Biochemist: The target is a DUF3016 domain-containing protein from a Gammaproteobacteria bacterium, possibly just one domain of it.

Target sequence: MRAIRNGIILVLLLGIAGLAEAKRTEFLVNLENNTILTSSGKPPSIEAVAQAIRAAGASQAYPWTASGGDSGVLQLTTLVRNKHTVVVNVTFDTKTYGIRYASSINMNYKNKAGIGKEIIHPFYNDWVALLKQGIDAELQKL

Starting nanobody, numbered sequentially: QVQLVESGGGLVQPGRSLRLSCAASGYTFSDRAMAWYRQAPGKQRELVASIFSDGGANYADSVKGRFTISRDNGKNTVYLQMNSLKPEDTAVYYCNVVSNPYWGQGTQVTVSS

Structure prediction before any mutation:
């Protein structure tokens, strides 16, 4: 019973962040295959989905400006404190949507191709996670 | 491992106020966004309010103007000030780090005459 291997792990101490303040990073998370759930229980129109995404983005504490939408893709851009720019692509149909990283400025983004992972400032994952929760709340109104 | 302890719930009359607290540990609190959620019997858990590490806050439409989220990074604590409480606010309230799949026990808020 005392031979328990504690795989300790999940702690993201992995960020060997130690070097400079701009070195805080973690693995980038794309939020894919999110099921669209509405209070009506019926699939909304694709236009209603696009509107929900635009409304959710605009209502965030750091608002996202939307462009596109005609082909099931909205590009959302946020500029935070005149310092960080993030662009995501939100792909959607009447049943699912996904939020994927497109580009950024001053987010310490790197593609660590040697391990097949992307890293970015932790702000990104938090901003996108709350954008997703906002989108879900708007979709629920349908 | 993340630990979250909610407190401050209780039974109150409509129109009254409560302040919830959430003590957080097991991660770098000042690096992460925090949120309050609630779950009423028979309903799904819903986002109530969220706050980024730098203080930017979001609110569900049903609580805007009545609830205020705040944080004290020096105490690793997030708060929810709930004013003008309504029976519809009756729920178990949970705090969490955004995207963490594990939940604390929550704190019960009951608004009833």
């Amino acid at each position: 019973m005392r031979a328990i291997r504690n795989g300790i792990i999940l702690v993201l101490l992995l960020g060997i962040a130690g070097l400079a303040e701009a070195k805080r990073t973690e693995f980038l998370v794309n939020l894919e295959n999110n099921t669209i759930l509405t209070s009506s229980g019926k699939p909304p129109s694709i236009e209603a989905v696009a509107q929900a995404i635009r409304a959710a983005g605009a209502s965030q504490a750091y608002p996202w400006t939307a462009s596109g939408g005609d082909s099931g893709v909205l590009q959302l851009t946020t500029l935070v404190r005149n310092k960080h720019t993030v662009v995501v692509n939100v792909t959607f149909d009447t049943k699912t949507y996904g939020i994927r990283y497109a580009s950024s400025i001053n987010m310490n983004y790197k593609n660590k191709a040697g391990i097949g992972k992307e890293i970015i400032h932790p702000f990104y994952n938090d901003w996108v996670a709350l954008l997703k929760q906002g989108i879900d709340a708007e979709l629920q109104k349908l | 491992q993340v630990q979250l302890v909610e407190s401050g719930g209780g039974l109150v009359q409509p129109g009254r106020s409560l302040r919830l607290s959430c003590a957080a540990s097991g991660y770098t609190f000042s690096d992460r966004a925090m949120a309050w959620y609630r779950q009423a019997p028979g309903k799904q858990r819903e986002l109530v309010a969220s706050i980024f590490s730098d203080g930017g806050a979001n609110y569900a439409d049903s609580v805007k103007g009545r609830f205020t989220i705040s944080r004290d990074n020096g105490k690793n604590t997030v708060y929810l000030q709930m004013n003008s409480l309504k029976p519809e606010d009756t729920a178990v309230y949970y705090c969490n780090v955004v995207s963490n799949p594990y939940w604390g026990q929550g704190t019960q808020v009951t608004v009833s005459s």

What is the site like?

Structural biologist: A helical stretch of the target, including Asp126, Trp127, Leu130 and Gln133, is flanked by loops carrying Arg24, Ala61, Tyr62 and Arg81. Every structure and binding effect here comes from computation, not experiment.

Biochemist: The first round changes the binder's alanine 33 to lysine, aspartate 54 to serine, glycine 56 to alanine and asparagine 58 to serine. On the target, Ala33 holds Asp126, Asp54 binds Tyr62 and Arg81, Gly56 grazes Ala61 and Tyr62, and Asn58 hydrogen-bonds to Gln60 and Ala61. How would binding shift?

Structural biologist: It would likely weaken greatly. No reliable pose emerges, so blame cannot be assigned. We keep the starting design.

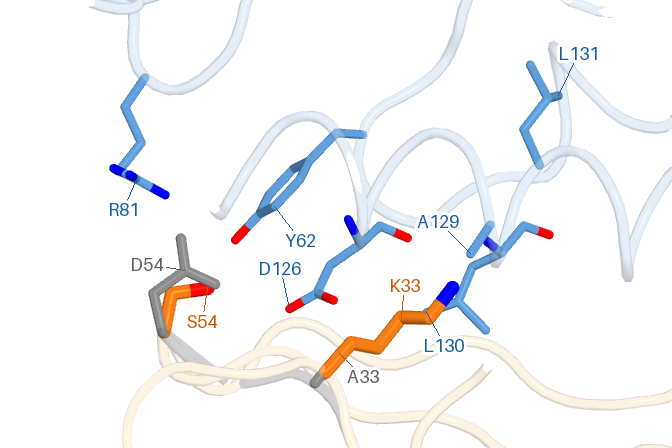
Alanine 33 to lysine and aspartate 54 to serine, overlaid on the earlier pose near target Tyr62, Arg81 and Asp126, with old side chains gray, new ones orange and target residues blue. Each close-up shows one of several predicted models, with close polar atoms joined by dashes; the description keeps to bonds found in a majority of the models.

Biochemist: Next come threonine 28 to aspartate, at a position without steady contact, and glycine 56 to lysine. What is the expected affinity change?

Structural biologist: A predicted increase, making this the working design. Lys56 packs against target Ala61 and Tyr62, while Asp28 makes no steady contact. The pose shifts, and binder Arg32 gains a salt bridge to target Glu26. Either substitution could be responsible.

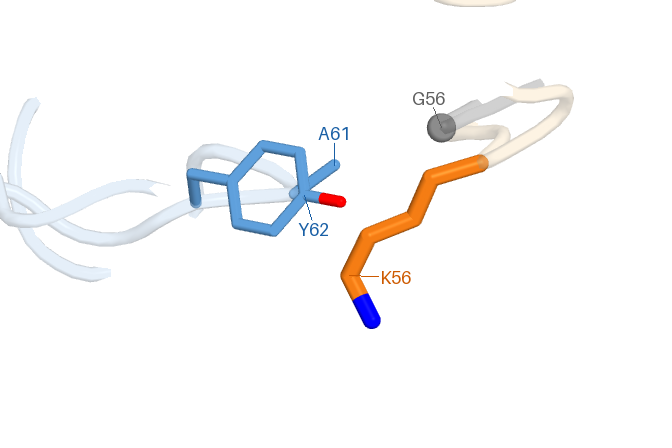
Glycine 56 to lysine beside target Ala61 and Tyr62.

Biochemist: Aspartate 31 to isoleucine replaces CDR1's salt bridge to target Arg24. Is binding worse or better?

Structural biologist: Better, most likely, so we carry it forward. Ile31 packs on target Arg24 and Pro122 in a shifted pose, suggesting this spot rewards nonpolar surface. Binder Asp28 now pairs with that arginine.

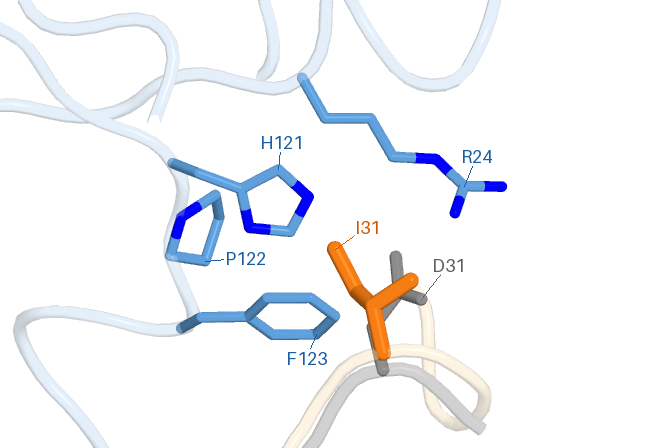
Aspartate 31 to isoleucine near target Arg24 and Pro122.

Biochemist: Take aspartate 28 to histidine, serine 53 to threonine, asparagine 58 to tyrosine and valine 97 to isoleucine. Besides Asp28's bridge, Asn58 bonds to target Ser59's backbone; the others barely reach the target. A better or worse binder?

Structural biologist: Much worse, by prediction. Both polar links disappear without replacement, which may explain it.

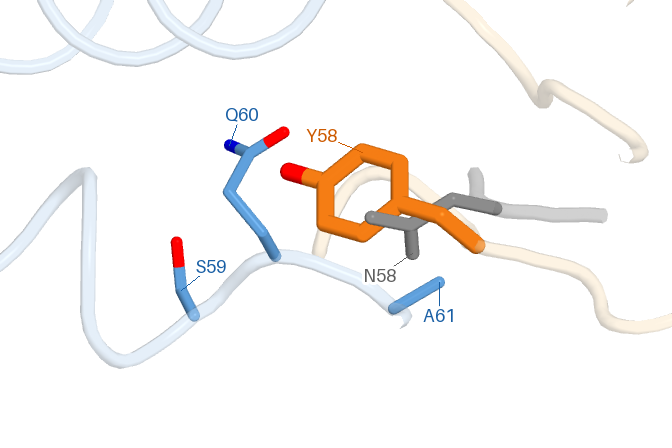
Asparagine 58 to tyrosine near target Ser59, Gln60 and Ala61.

Biochemist: Now serine 30 to glycine, phenylalanine 52 to tyrosine, alanine 57 to valine and valine 98 to methionine. Ser30 and Ala57 are peripheral, Phe52 contacts target Ala61, Tyr62, Trp127 and Leu130, and Val98 contacts target Asp126, Leu130 and Gln133. How would binding move?

Structural biologist: Probably not at all, so the working design stays. Tyr52 preserves the packing, while Met98 gains target Ala129 but loses the backbone bond to Gln133.

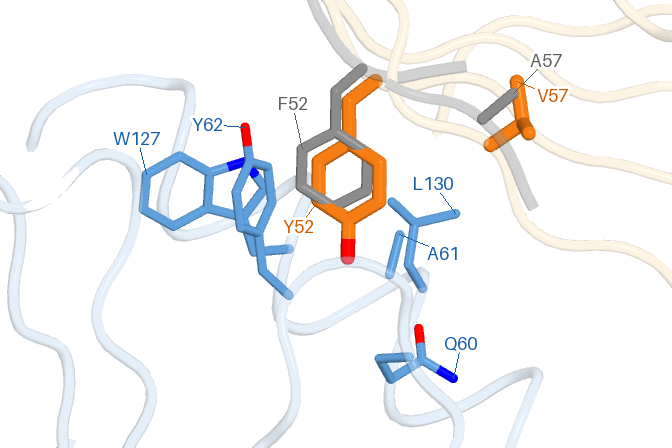
Phenylalanine 52 to tyrosine and alanine 57 to valine near target Tyr62, Trp127 and Leu130.

Biochemist: What affinity change is expected from alanine 33 to glutamate with asparagine 58 to leucine? The originals hydrogen-bond to target Asp126 and Ser59, respectively.

Structural biologist: A large predicted decrease, with no credible pose. Glutamate might crowd and repel target Asp126, though leucine could contribute.

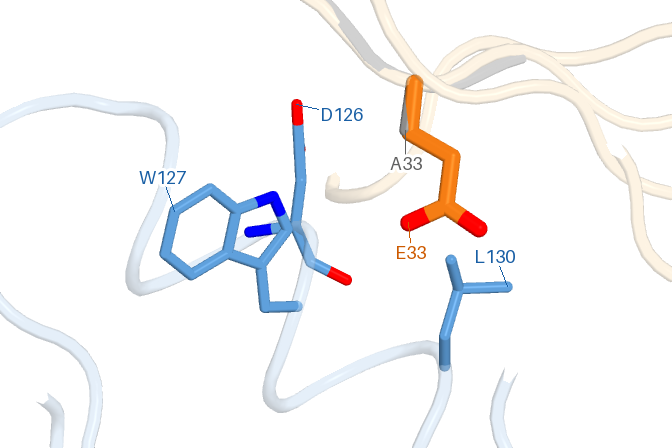
Alanine 33 to glutamate, overlaid on the earlier pose near target Asp126, Trp127 and Leu130.

Biochemist: Consider aspartate 28 to glycine, isoleucine 31 to threonine, arginine 32 to serine and serine 99 to threonine. The first two touch target Arg24, Arg32 bridges target Glu26 and Asp126, and Ser99 hydrogen-bonds to that aspartate. Worse or better?

Structural biologist: Worse, most likely. Thr31 hydrogen-bonds to target Arg24 and Thr99 packs on target Asn125, but these apparently cannot replace the salt bridges lost at binder positions 28 and 32.

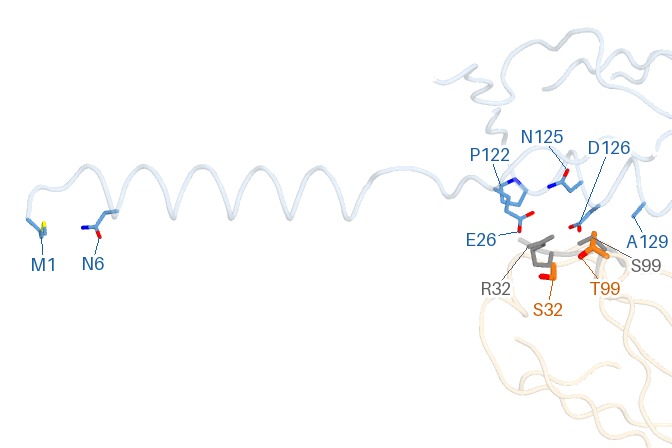
Serine 99 to threonine and arginine 32 to serine near target Glu26, Asn125 and Asp126.

Biochemist: Ala57 only brushes target Ala61. Does alanine 57 to threonine make a better or worse binder?

Structural biologist: Neither; it is predicted to stay comparable and is not kept. Threonine remains just as peripheral.

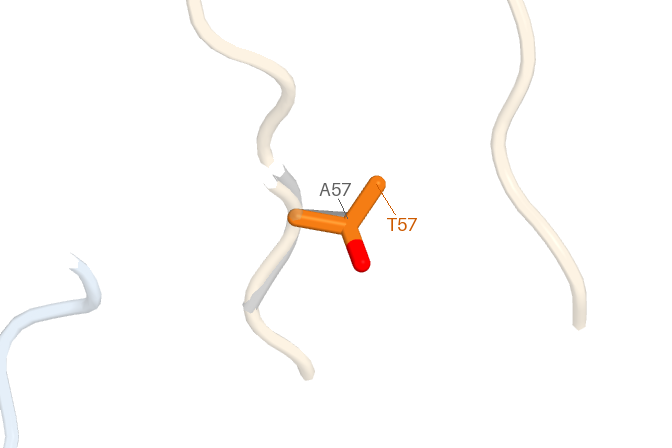
Alanine 57 to threonine, with no target residue close enough to draw.

Biochemist: How would binding shift with serine 99 to valine and proline 101 to valine? Of these CDR3 residues, only Ser99 holds the target, at Asp126.

Structural biologist: It would probably not shift, so neither is adopted. Val99 packs on target Asn125 and Asp126 in an altered pose, perhaps offsetting the lost hydrogen bond.

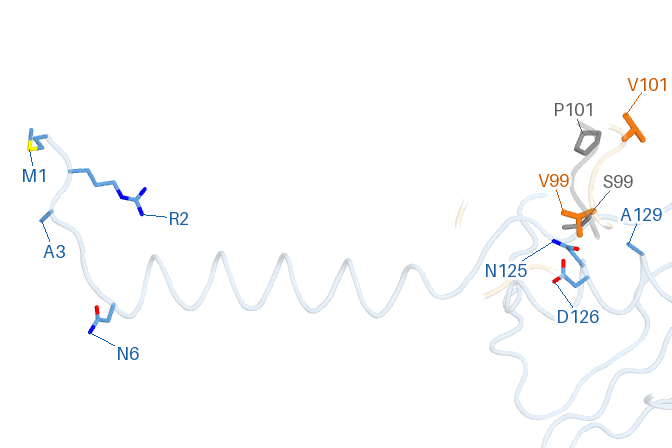
Serine 99 to valine and proline 101 to valine, with target Asn125, Asp126 and Ala129.

Biochemist: Ser50 in CDR2 rests against target Leu130. What should serine 50 to leucine do to affinity?

Structural biologist: A large decrease is expected. Leu50 still touches that leucine, but binder Asp54 stops packing on target Tyr62 and binder Asn58 loses its hydrogen bond. Branching may unsettle CDR2, though the contacts hardly explain so large a drop.

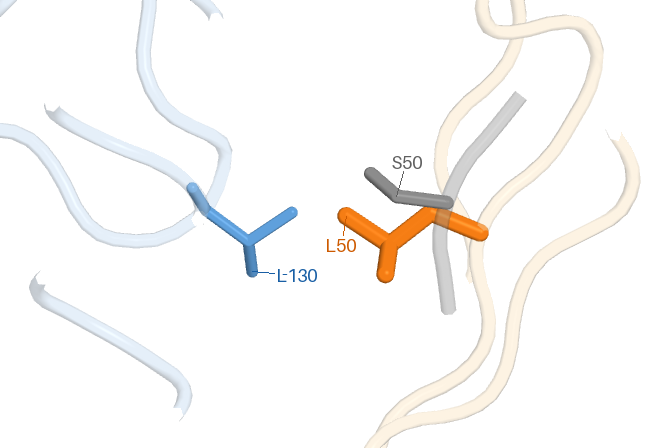
Serine 50 to leucine beside target Leu130.

Biochemist: Pro101 has no steady target contact. Is proline 101 to phenylalanine worse or better?

Structural biologist: Most likely neither. The ring finds no lasting partner, so proline stays.

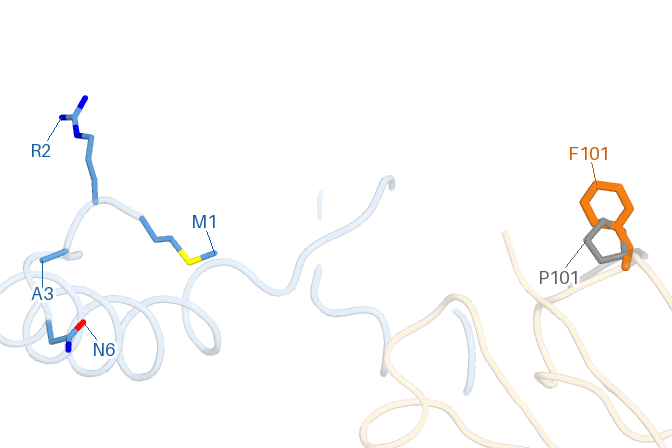
Proline 101 to phenylalanine near target Met1, Arg2, Ala3 and Asn6.

Biochemist: Tyr102 also lacks steady contact. Does tyrosine 102 to leucine give a better or worse binder?

Structural biologist: A comparable one, in the model. The pose moves, but leucine stays off the interface and is not kept.

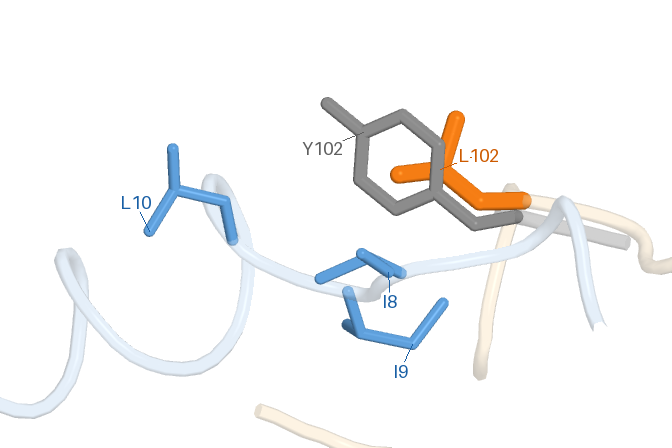
Tyrosine 102 to leucine near target Ile8, Ile9 and Leu10, with the old binder overlaid on the new pose.

Biochemist: This round combines aspartate 28 to serine, serine 50 to tyrosine, phenylalanine 52 to methionine and alanine 57 to threonine. On the target, the originals touch Arg24, Leu130, the patch around Trp127 and, faintly, Ala61. How would binding respond?

Structural biologist: It would probably strengthen, and all four enter the working design. Tyr50 packs on target Ala61 and Leu130 and hydrogen-bonds to Gln60 and the Ala61 backbone. Met52 retains target Tyr62, Trp127 and Leu130, while Ser28 gives up the salt bridge. Tyrosine's reach and hydroxyl may supply what leucine could not, but no variant isolates it.

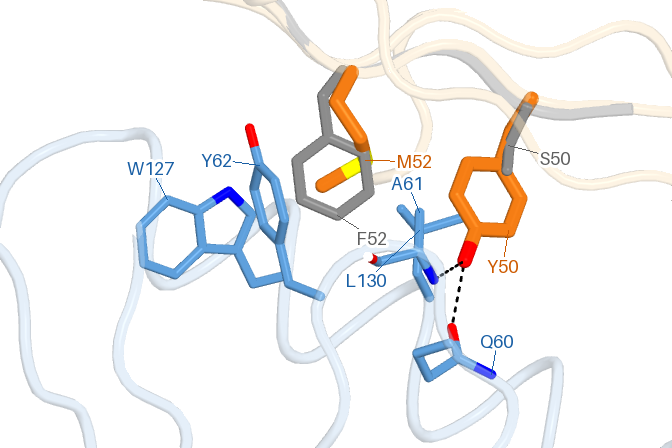
Phenylalanine 52 to methionine and serine 50 to tyrosine near target Gln60, Ala61, Trp127 and Leu130.

Biochemist: What change is expected from serine 53 to leucine with valine 97 to histidine? Ser53 skims target Tyr62, Arg81 and Phe123, and Val97 skims target Asp126.

Structural biologist: A predicted decrease. Leu53 packs on target Phe123, but His97 makes no steady contact, and binder Asp54 and Ser99 lose packing. The added bulk may displace useful neighbors.

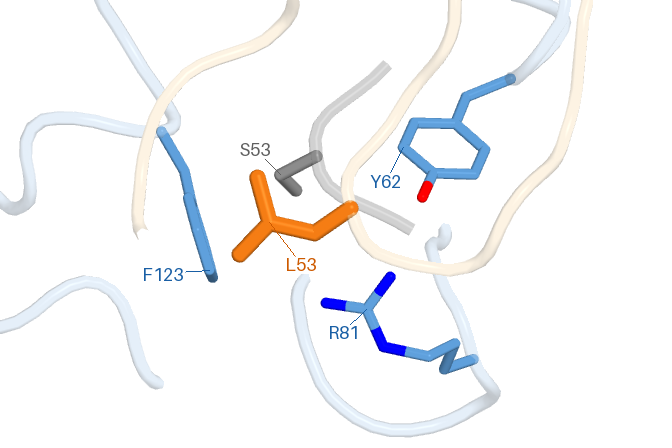
Serine 53 to leucine near target Tyr62, Arg81 and Phe123.

Biochemist: Now aspartate 54 to tryptophan with valine 97 to leucine. Asp54 hydrogen-bonds to target Tyr62 and forms a salt bridge with Arg81. Worse or better?

Structural biologist: Most likely neither, so both are dropped. Trp54 keeps the hydrogen bond and spreads across target Tyr62, Val80, Arg81, Phe123 and Trp127. That may only balance the lost salt bridge and reduced packing by binder Met52 and Ser99.

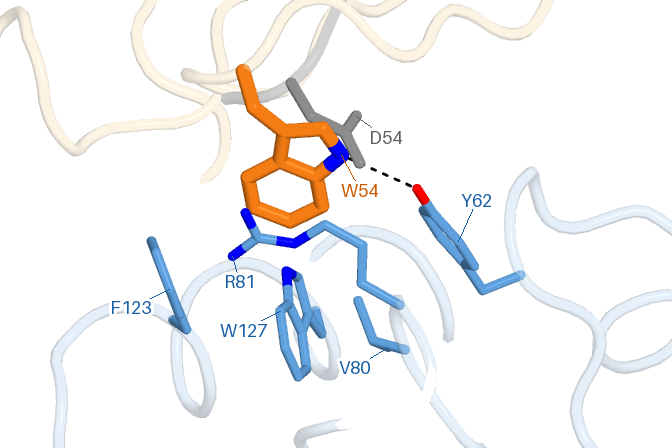
Aspartate 54 to tryptophan among target Tyr62, Val80, Arg81, Phe123 and Trp127.

Biochemist: Ile31 lies against target Arg24 and Pro122. Is the binder better or worse with isoleucine 31 to phenylalanine?

Structural biologist: Predicted to be comparable, so isoleucine stays. The ring covers the same partners in a shifted pose, suggesting extra size adds little.

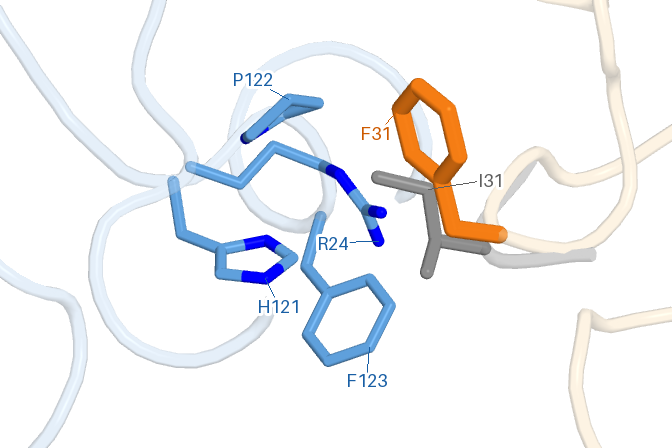
Isoleucine 31 to phenylalanine near target Arg24 and Pro122.

Biochemist: Take arginine 32 to aspartate, tyrosine 50 to phenylalanine, valine 98 to tyrosine and serine 99 to alanine. Tyr50 bonds to target Gln60 and Ala61, and the others all contact target Asp126. How would binding shift?

Structural biologist: It would likely weaken sharply, and no dependable pose appears. Reversing a charge beside target Glu26 and Asp126 is a plausible cause, but so are the lost hydroxyls and added bulk.

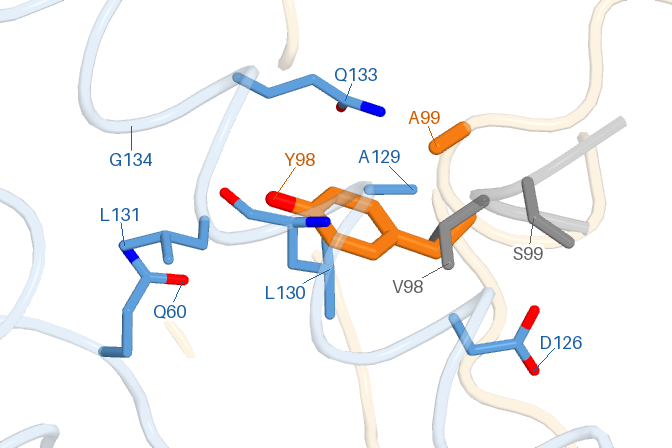
Valine 98 to tyrosine and serine 99 to alanine, overlaid on the earlier pose near target Asp126, Leu130 and Gln133.

Biochemist: Ala33 packs on target Asp126 and bonds to it through the backbone. What is expected of alanine 33 to lysine alone?

Structural biologist: A large predicted decrease, without a trustworthy pose. Since the glutamate-containing variant also fares badly, lack of room seems likelier than charge.

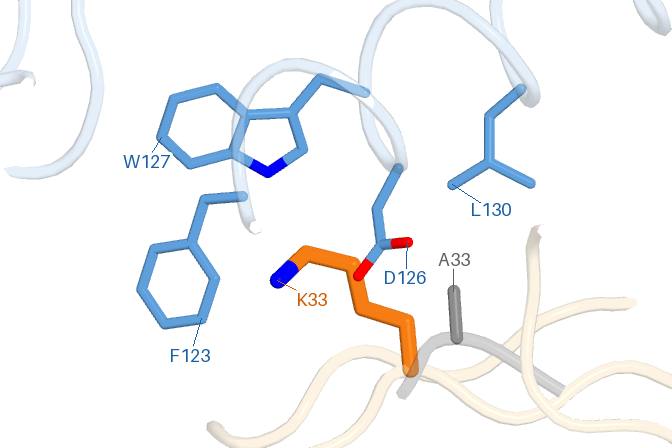
Alanine 33 to lysine near target Phe123, Asp126, Trp127 and Leu130.

Biochemist: Which design comes out best?

Structural biologist: The one from round thirteen, predicted to bind far better than the start. It carries Ser28, Ile31, Tyr50, Met52, Lys56 and Thr57.

Final sequence: QVQLVESGGGLVQPGRSLRLSCAASGYSFSIRAMAWYRQAPGKQRELVAYIMSDGKTNYADSVKGRFTISRDNGKNTVYLQMNSLKPEDTAVYYCNVVSNPYWGQGTQVTVSS

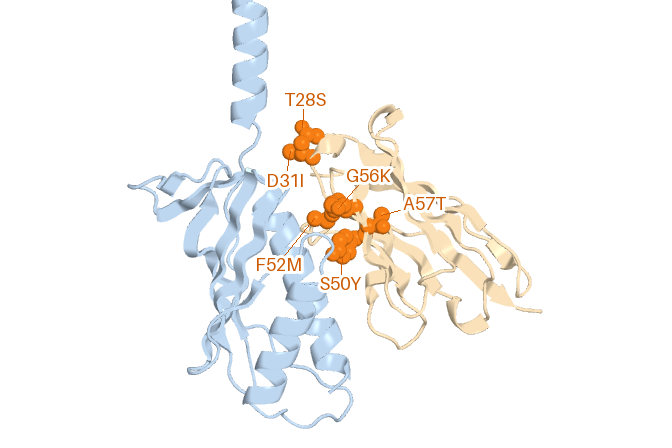
The final complex, with the target pale blue, the binder pale orange and side chains differing from the start as orange spheres.

Biochemist: What does this target want from a binder?

Structural biologist: The predictions favor surrounding target Asp126 with a positive Arg32, a small Ala33 and compact residues at 98 and 99, while framework Tyr37 holds target Gln133. Binder position 31 prefers a nonpolar side chain against target Arg24 and Pro122.

In CDR2, they favor a tyrosine at 50 that both packs and hydrogen-bonds, and methionine or an aromatic at 52 over target Trp127 and Leu130. Aspartate or tryptophan at 54 and lysine at 56 engage target Tyr62, while asparagine at 58 reaches the target's backbone.

Avoid long charged residues at 33 and leucine at 50. Be wary of replacing Arg32 or Asn58, or enlarging Ser53, although those substitutions appear only in combinations. Binder positions 57, 101 and 102 offer little predicted gain.